# Fitting a helical minibinder to a bacterial host attachment protein

This site on a bacterial host attachment protein posed a problem of mixed chemistry. Nonpolar side chains, which favor burial, lay among charges and backbone groups that need water or a polar partner. A binder had to cover the former without stranding the latter.

Target sequence: MSSKVGLWIDHRQAFIVYLSRDDVTTKTIPSNMEKHVRASGGSRSSTIYGPQDIVAEDRIYRKYKHHLDQYYEEVARALRGVNLILIMGPGEAKGELKKHLMKPGHAPKAAIMIETTDKMTEPQIIAKVKQHYSD

Starting binder, 66 residues forming two helices joined by a loop: MSVAEIREFYAREMVSLVAIFAQAALELPKKKLKKLGESFDQSYKDIIRDMKKAVREQEKREAKQQ

Computed backbone of the complex, before any changes:
Amino acid sequence: MSSKVGLWIDHRQAFIVYLSRDDVTTKTIPSNMEKHVRASGGSRSSTIYGPQDIVAEDRIYRKYKHHLDQYYEEVARALRGVNLILIMGPGEAKGELKKHLMKPGHAPKAAIMIETTDKMTEPQIIAKVKQHYSD
Amino acid sequence: MSVAEIREFYAREMVSLVAIFAQAALELPKKKLKKLGESFDQSYKDIIRDMKKAVREQEKREAKQQ
């Protein structure tokens, strides 16, 4: 049973560290946001300013938001049954994931703590999660 | 949902929050209990905020119907 978890997350990937009685296991969940953003346009144009441009931007934003929701739902599924969660990361993804996990009617919920961190190596993330839960 | 049903829904959300955080308190080291408490406080405030909003919105709907 994995009752204690820590993860580092940004909009590109989540690295999850599961602590159980005798084991440490990990899982990486890519967001695939780079792939979708590039496929949907890869546009560098800053000169698009018509009504059609507004509609295109709205469609791109909705697709981006849809893919982010899918990403956070995949992370949420990997966190099912977990009692304690530490969410780490440098930007907005950690707060967005917490909001996703805390949506009303979602159960079971976990106790969630957040820490702002820069990018870390996988061993550094593992060490930080262990330290967070250690006596 | 009636106002009463809304209040009952959020009351149950509060009970669930307490149960989750009580279990967390059993599993976390002593040095993390302050941070756990801060997380609880914020989550509780969020529930209260959401309940107040939902009740207010339902009261508006009921006033329009009556």

All structures and outcomes here were computed, and no binding measurement supports them.

## L28R

L28R, applied to the starting binder, yielded a far looser predicted complex. In the binder's connecting loop, Leu28 had rested against the target's Leu84, Met113 and Tyr133. With arginine, no reliable binding arrangement emerged, probably because this largely nonpolar patch could not compensate for burying a charge.

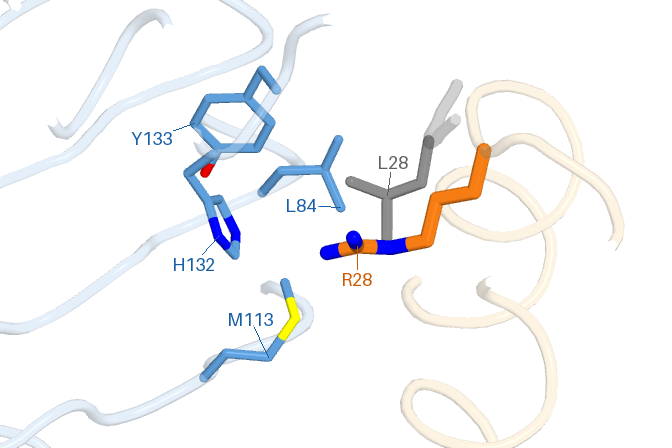
L28R overlaid on the earlier design's pose, with the old side chain gray, the new one orange, and target Leu84, Met113 and Tyr133 blue. The close-ups each come from a single predicted structure, whose polar contacts are dashed; the text counts only contacts that most of the models share.

## K35Y

No real effect on affinity was expected from K35Y. Lys35, in the binder's second helix, had touched target Met113. Tyrosine kept that contact, reached target His132 and hydrogen-bonded to the backbone of target Ile114. However, binder Ser39 lost its hydrogen bond to the backbone of target Ile112, perhaps cancelling the gains.

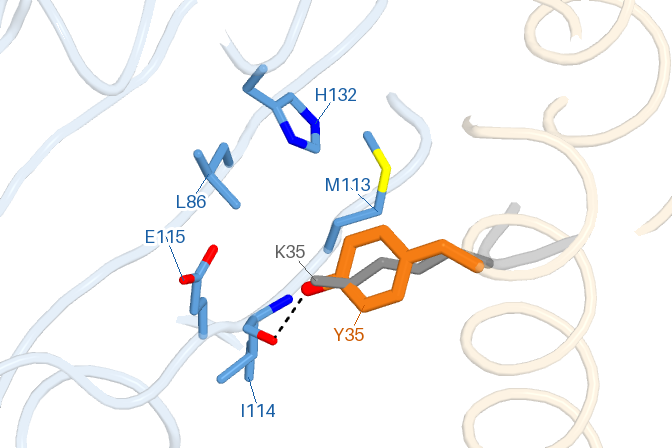
K35Y beside target Met113, Ile114 and His132.

## L36R

The L36R form of the binder was predicted to grip the target far less tightly. Leu36, in the second helix, had only grazed target Ala111 and Met113, yet the mutant could not be placed with confidence. Even a lightly contacting residue may occupy a space too cramped and nonpolar for arginine.

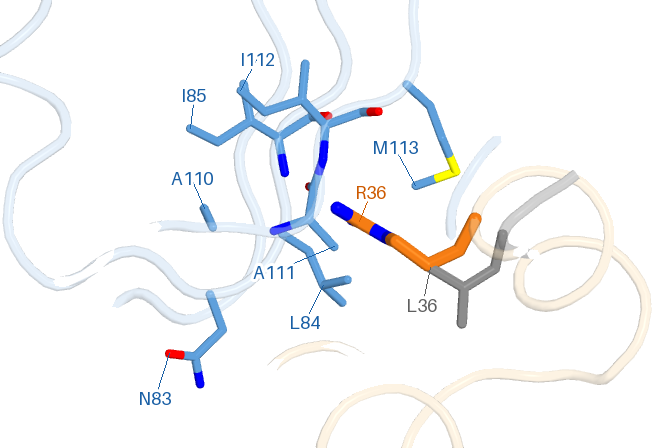
L36R overlaid on the earlier design's pose, near target Leu84, Ala111 and Met113.

## K35R

Once K35R was made, the modelled interaction was preserved at about its starting strength. Arginine traded lysine's packing against target Met113 for a hydrogen bond to the backbone of target Ile114, while binder Tyr10 met target Pro104. Position 35 appeared to accept several large side chains, and lysine stayed.

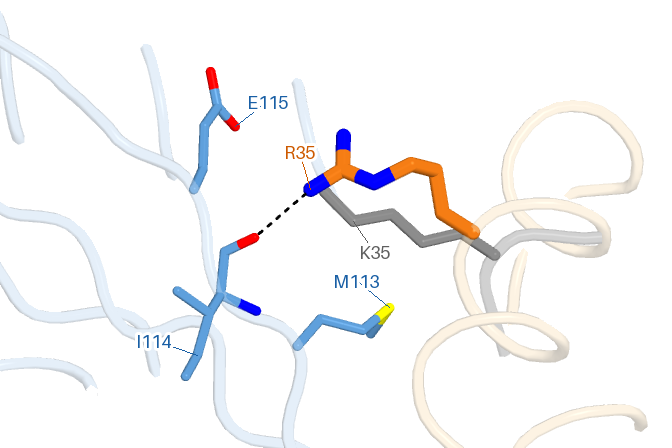
K35R beside target Met113, Ile114 and Glu115.

## P29I

P29I yielded a much looser binder in the predictions. Pro29, in the binder's connecting loop, had lain against target Tyr133 and Asp135, and isoleucine left no convincing bound structure. Proline's ring restricts the backbone, so it may have held a turn that nonpolar bulk alone could not maintain.

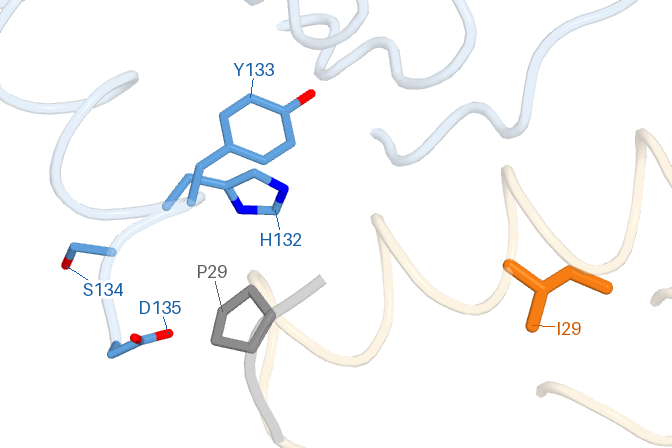
P29I overlaid on the earlier design's pose, near target Tyr133 and Asp135.

## S2T

The expected effect of S2T on affinity was negligible. At the binder's amino-terminal end, neither serine nor threonine kept a lasting contact with the target, so the added methyl group presumably had nothing to engage.

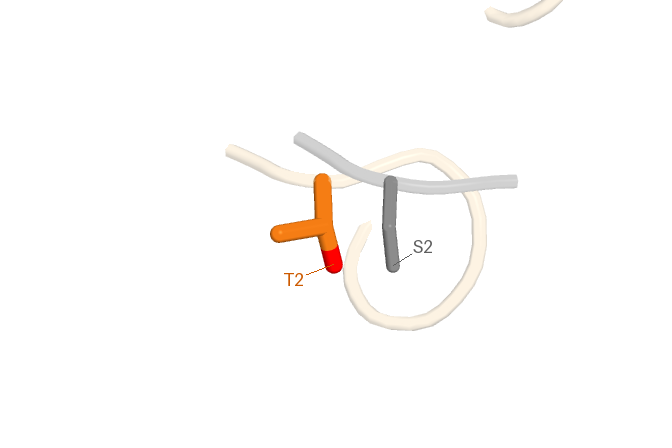
S2T, with no target residue near enough to draw.

## P29T

The P29T mutant was predicted to hold the target less tightly. Where proline had met target Tyr133 and Asp135, threonine left the bound arrangement uncertain. The penalty was milder than with isoleucine, but losses with both polar and nonpolar replacements suggested that proline's shape mattered. The starting binder remained the best design so far.

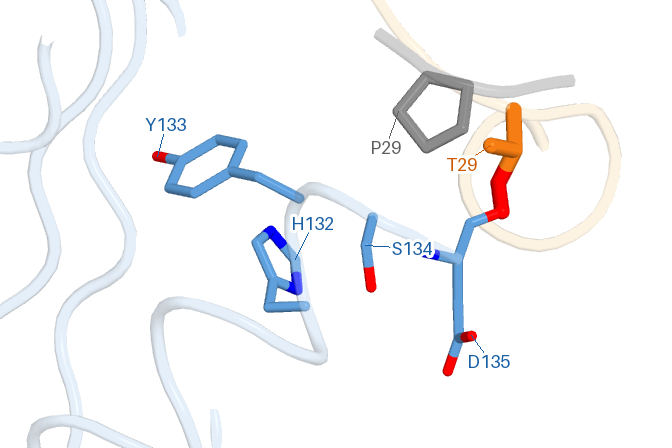
P29T beside target Tyr133, Ser134 and Asp135.

## I20V

With I20V, the computed interaction was strengthened. Ile20, in the binder's first helix, had contacted target Lys109, Ala110 and Ala111. Valine gave up Ala111, but binder Glu13 gained a salt bridge to target Lys109 and binder Glu27 reached target Leu84. Trimming one carbon may have let the helix settle more comfortably. I20V was carried forward.

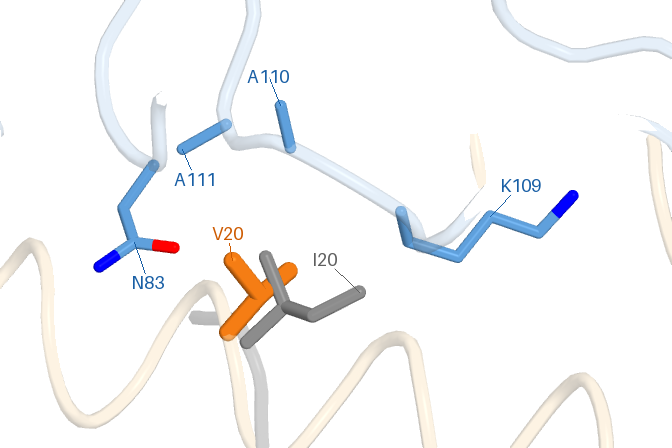
I20V beside target Lys109, Ala110 and Ala111.

## F9M

F9M, added to the I20V design, yielded a far tighter predicted binder. In the first helix, Phe9 had touched target Pro104 and Gly105, whereas methionine touched only Pro104. On the other helix, binder Ser39 exchanged its hydrogen bond to target Ile112 for packing against target Met113, and binder Ser43 gained a hydrogen bond to target Lys98 and contact with target Met102. Replacing a rigid ring with a flexible chain perhaps allowed both helices to seat better. F9M was kept.

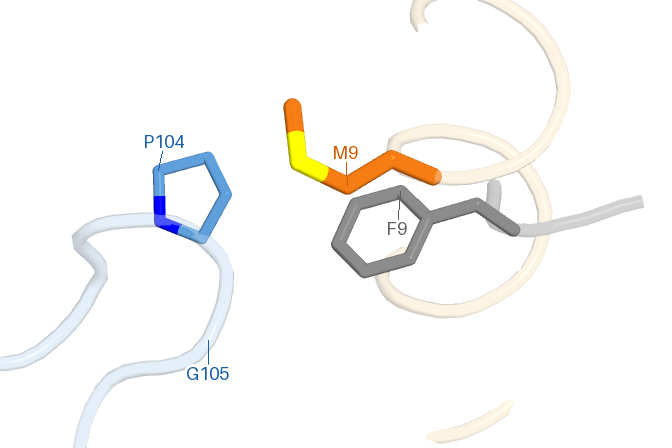
F9M beside target Pro104 and Gly105.

## Q23N

Q23N had essentially no expected effect on affinity. Neither amide engaged the target steadily from this first-helix position. Binder Met9, Tyr10 and Glu13 picked up target Gly105, while Met9 left target Pro104 and binder Ile47 left target Met102, apparently an even trade. Glutamine stayed.

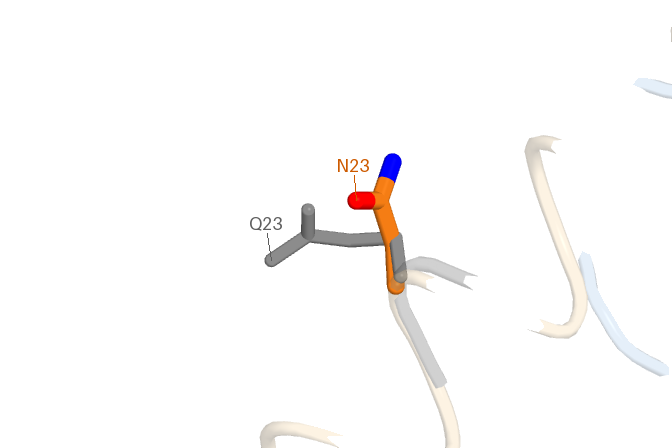
Q23N, with no target residue within drawing range.

## S39K

The S39K form was modelled as gripping far less tightly than the best design so far. Ser39, in the binder's second helix, had sat against target Met113, and lysine left no dependable bound structure. A long, charged side chain probably could not fit so near the target's strand.

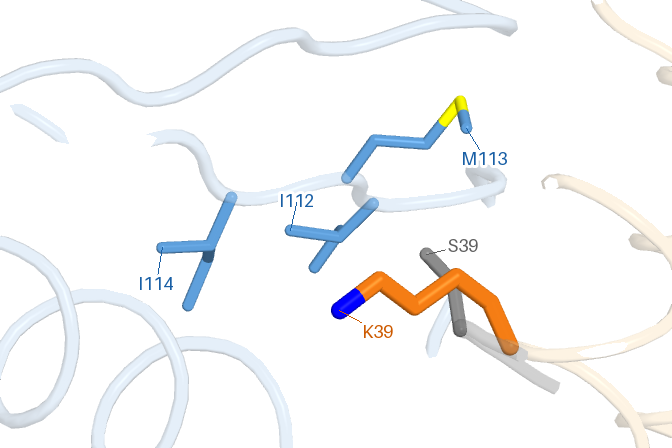
S39K beside target Ile112, Met113 and Ile114.

## V20L

Once V20L was made, the predicted interaction was undermined. Leucine touched target Lys109 and Ala110 just as valine had, so the contacts did not explain the loss. Since isoleucine had also trailed valine, a preference for the smaller side chain seemed plausible.

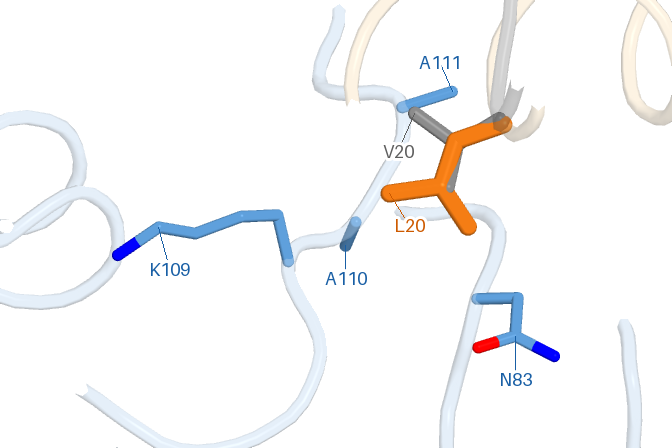
V20L beside target Lys109, Ala110 and Ala111.

## S43E

S43E yielded a looser computed complex. On the binder's second helix, glutamate still touched target Met102, but replaced serine's hydrogen bond to target Lys98 with packing and bonded to the backbone of target Ile112. Binder Val20 and Asp50 gained target Ala111 and Pro104, respectively, while binder Met9, Ser39 and Ile47 lost target Pro104, Met113 and Met102. The longer side chain may have pushed the binder out of a better fit.

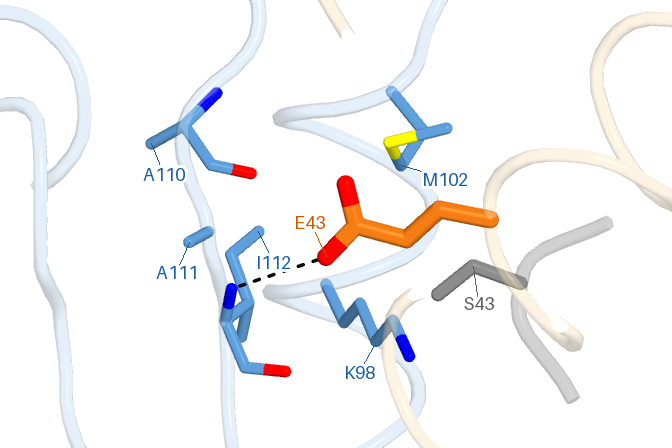
S43E beside target Lys98, Met102 and Ile112.

## E13D

The predicted effect of E13D on affinity was beneficial. Glu13, in the binder's first helix, had touched target Pro104, hydrogen-bonded to the backbone of target Gly105 and formed a salt bridge with target Lys109. Aspartate instead bonded to the backbone of target Gly105 and Ala107 and leaned on Pro108. Binder Met9, Ser16 and Leu17 gained target Gly105, Ala107 and Pro108, respectively. The shorter acid probably drew the helix toward this loop, outweighing the lost salt bridge. E13D joined I20V and F9M.

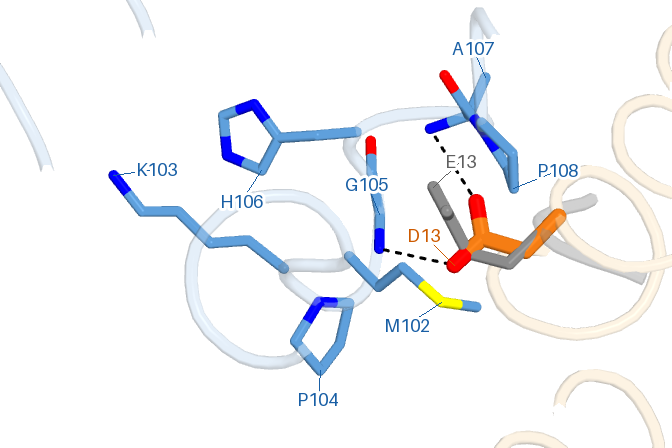
E13D beside target Pro104, Gly105, Ala107 and Pro108.

## V20L alongside Asp13

The V20L form of the updated binder was predicted to grip less tightly. Both side chains met target Pro108, Lys109 and Ala110, but with leucine, binder Ser16, Glu27 and Leu28 lost target Ala107, Leu84 and Met113, respectively. This supported the idea that extra bulk here propped the surfaces apart.

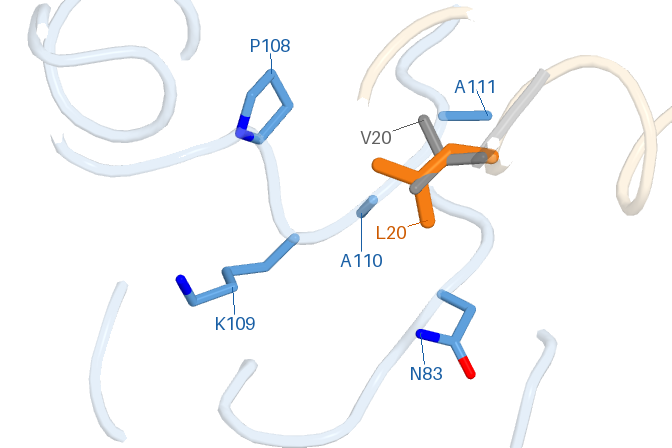
V20L beside target Pro108, Lys109 and Ala110.

## K64A

After K64A, the computed interaction stayed about as strong as in the best design so far. Near the end of the binder's second helix, neither lysine nor alanine had a steady target partner, which probably made the charge dispensable. The edit was not retained.

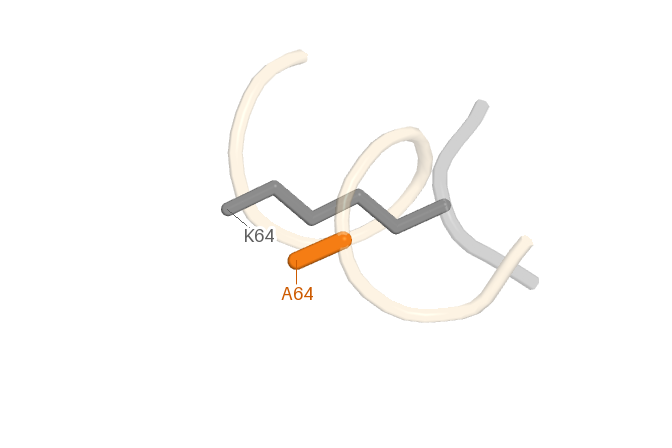
K64A, with no target residue close enough to show.

## D13K

D13K yielded a far looser predicted binder. Lysine still touched target Pro108, but exchanged aspartate's bonds to target Gly105 and Ala107 for one to the backbone of target Met102. Binder Met9 and Tyr10 also lost their hold on the target loop. A carboxylate can accept hydrogen bonds from backbone NH groups, whereas charged lysine can only donate, so both chemistry and length were likely mismatched.

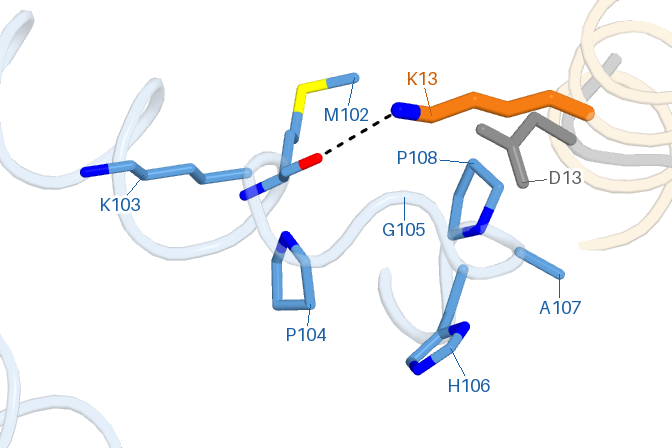
D13K beside target Met102, Gly105, Ala107 and Pro108.

## K32N

No appreciable change in affinity was expected from K32N. Early in the binder's second helix, asparagine kept lysine's contact with target His132 and added a hydrogen bond to its backbone. Binder Glu27 bonded to target Ser2 and binder Lys31 to the backbone of target Gln131, but binder Leu28 lost target Leu84. The polar gains may merely have offset that lost packing, and lysine stayed.

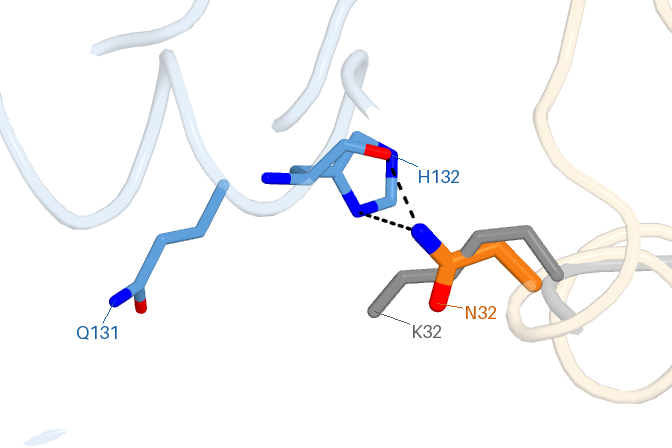
K32N beside target Gln131 and His132.

## E27S

The E27S form was predicted to grip about as tightly as the best design so far. At the end of the binder's first helix, Glu27 had rested on target Leu84, while serine only brushed target Lys4 and Leu84. Binder Leu36 also lost target Met113. These contacts seemed to contribute little, and the edit was not kept.

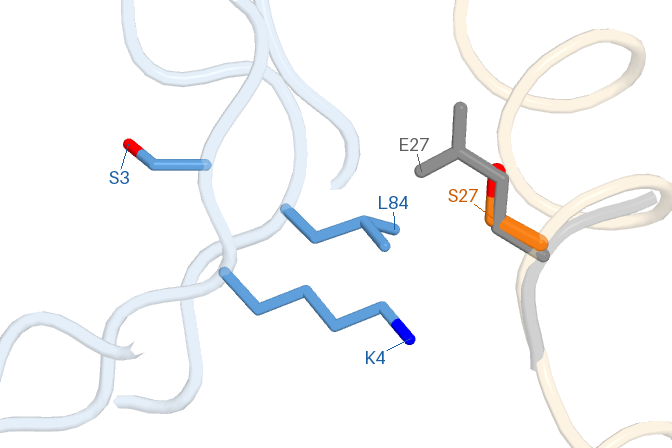
E27S beside target Lys4 and Leu84.

## The design with I20V, F9M and E13D

The best design overall carried I20V, F9M and E13D. It was predicted to bind far better than the starting binder, and its interface was modelled with confidence.

Final sequence: MSVAEIREMYARDMVSLVAVFAQAALELPKKKLKKLGESFDQSYKDIIRDMKKAVREQEKREAKQQ

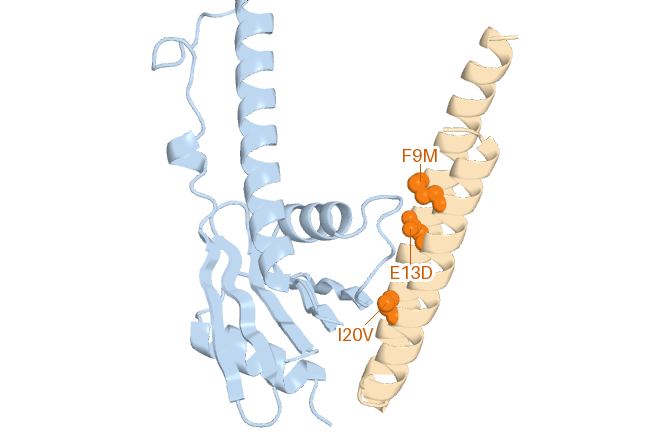
The whole final complex, with the target pale blue, the binder pale orange, and the side chains changed by F9M, E13D and I20V as orange spheres.

## What this target wants from a binder

Along the binder's first helix, the predictions favored a close fit to the target loop from Pro104 to Ala110. That meant flexible methionine over phenylalanine at position 9, a short acid at 13 to hydrogen-bond with the backbone, and compact valine at 20. In the connecting loop, they favored nonpolar Leu28 against target Leu84, Met113 and Tyr133, followed by rigid Pro29. On the second helix, they favored nonpolar Leu36 and small Ser39 beside target Met113, and small, polar Ser43 beside target Lys98 and Met102.

The predictions disfavored long, positively charged side chains at binder positions 13, 28, 36 and 39, glutamate at 43, extra bulk at 20, and both replacements for Pro29. Binder positions 2, 23, 27, 32, 35 and 64 tolerated the edits tried, with no clear gain. Overall, the modelled interface rewarded side chains that fitted the available space, while an added hydrogen bond did not by itself ensure improvement.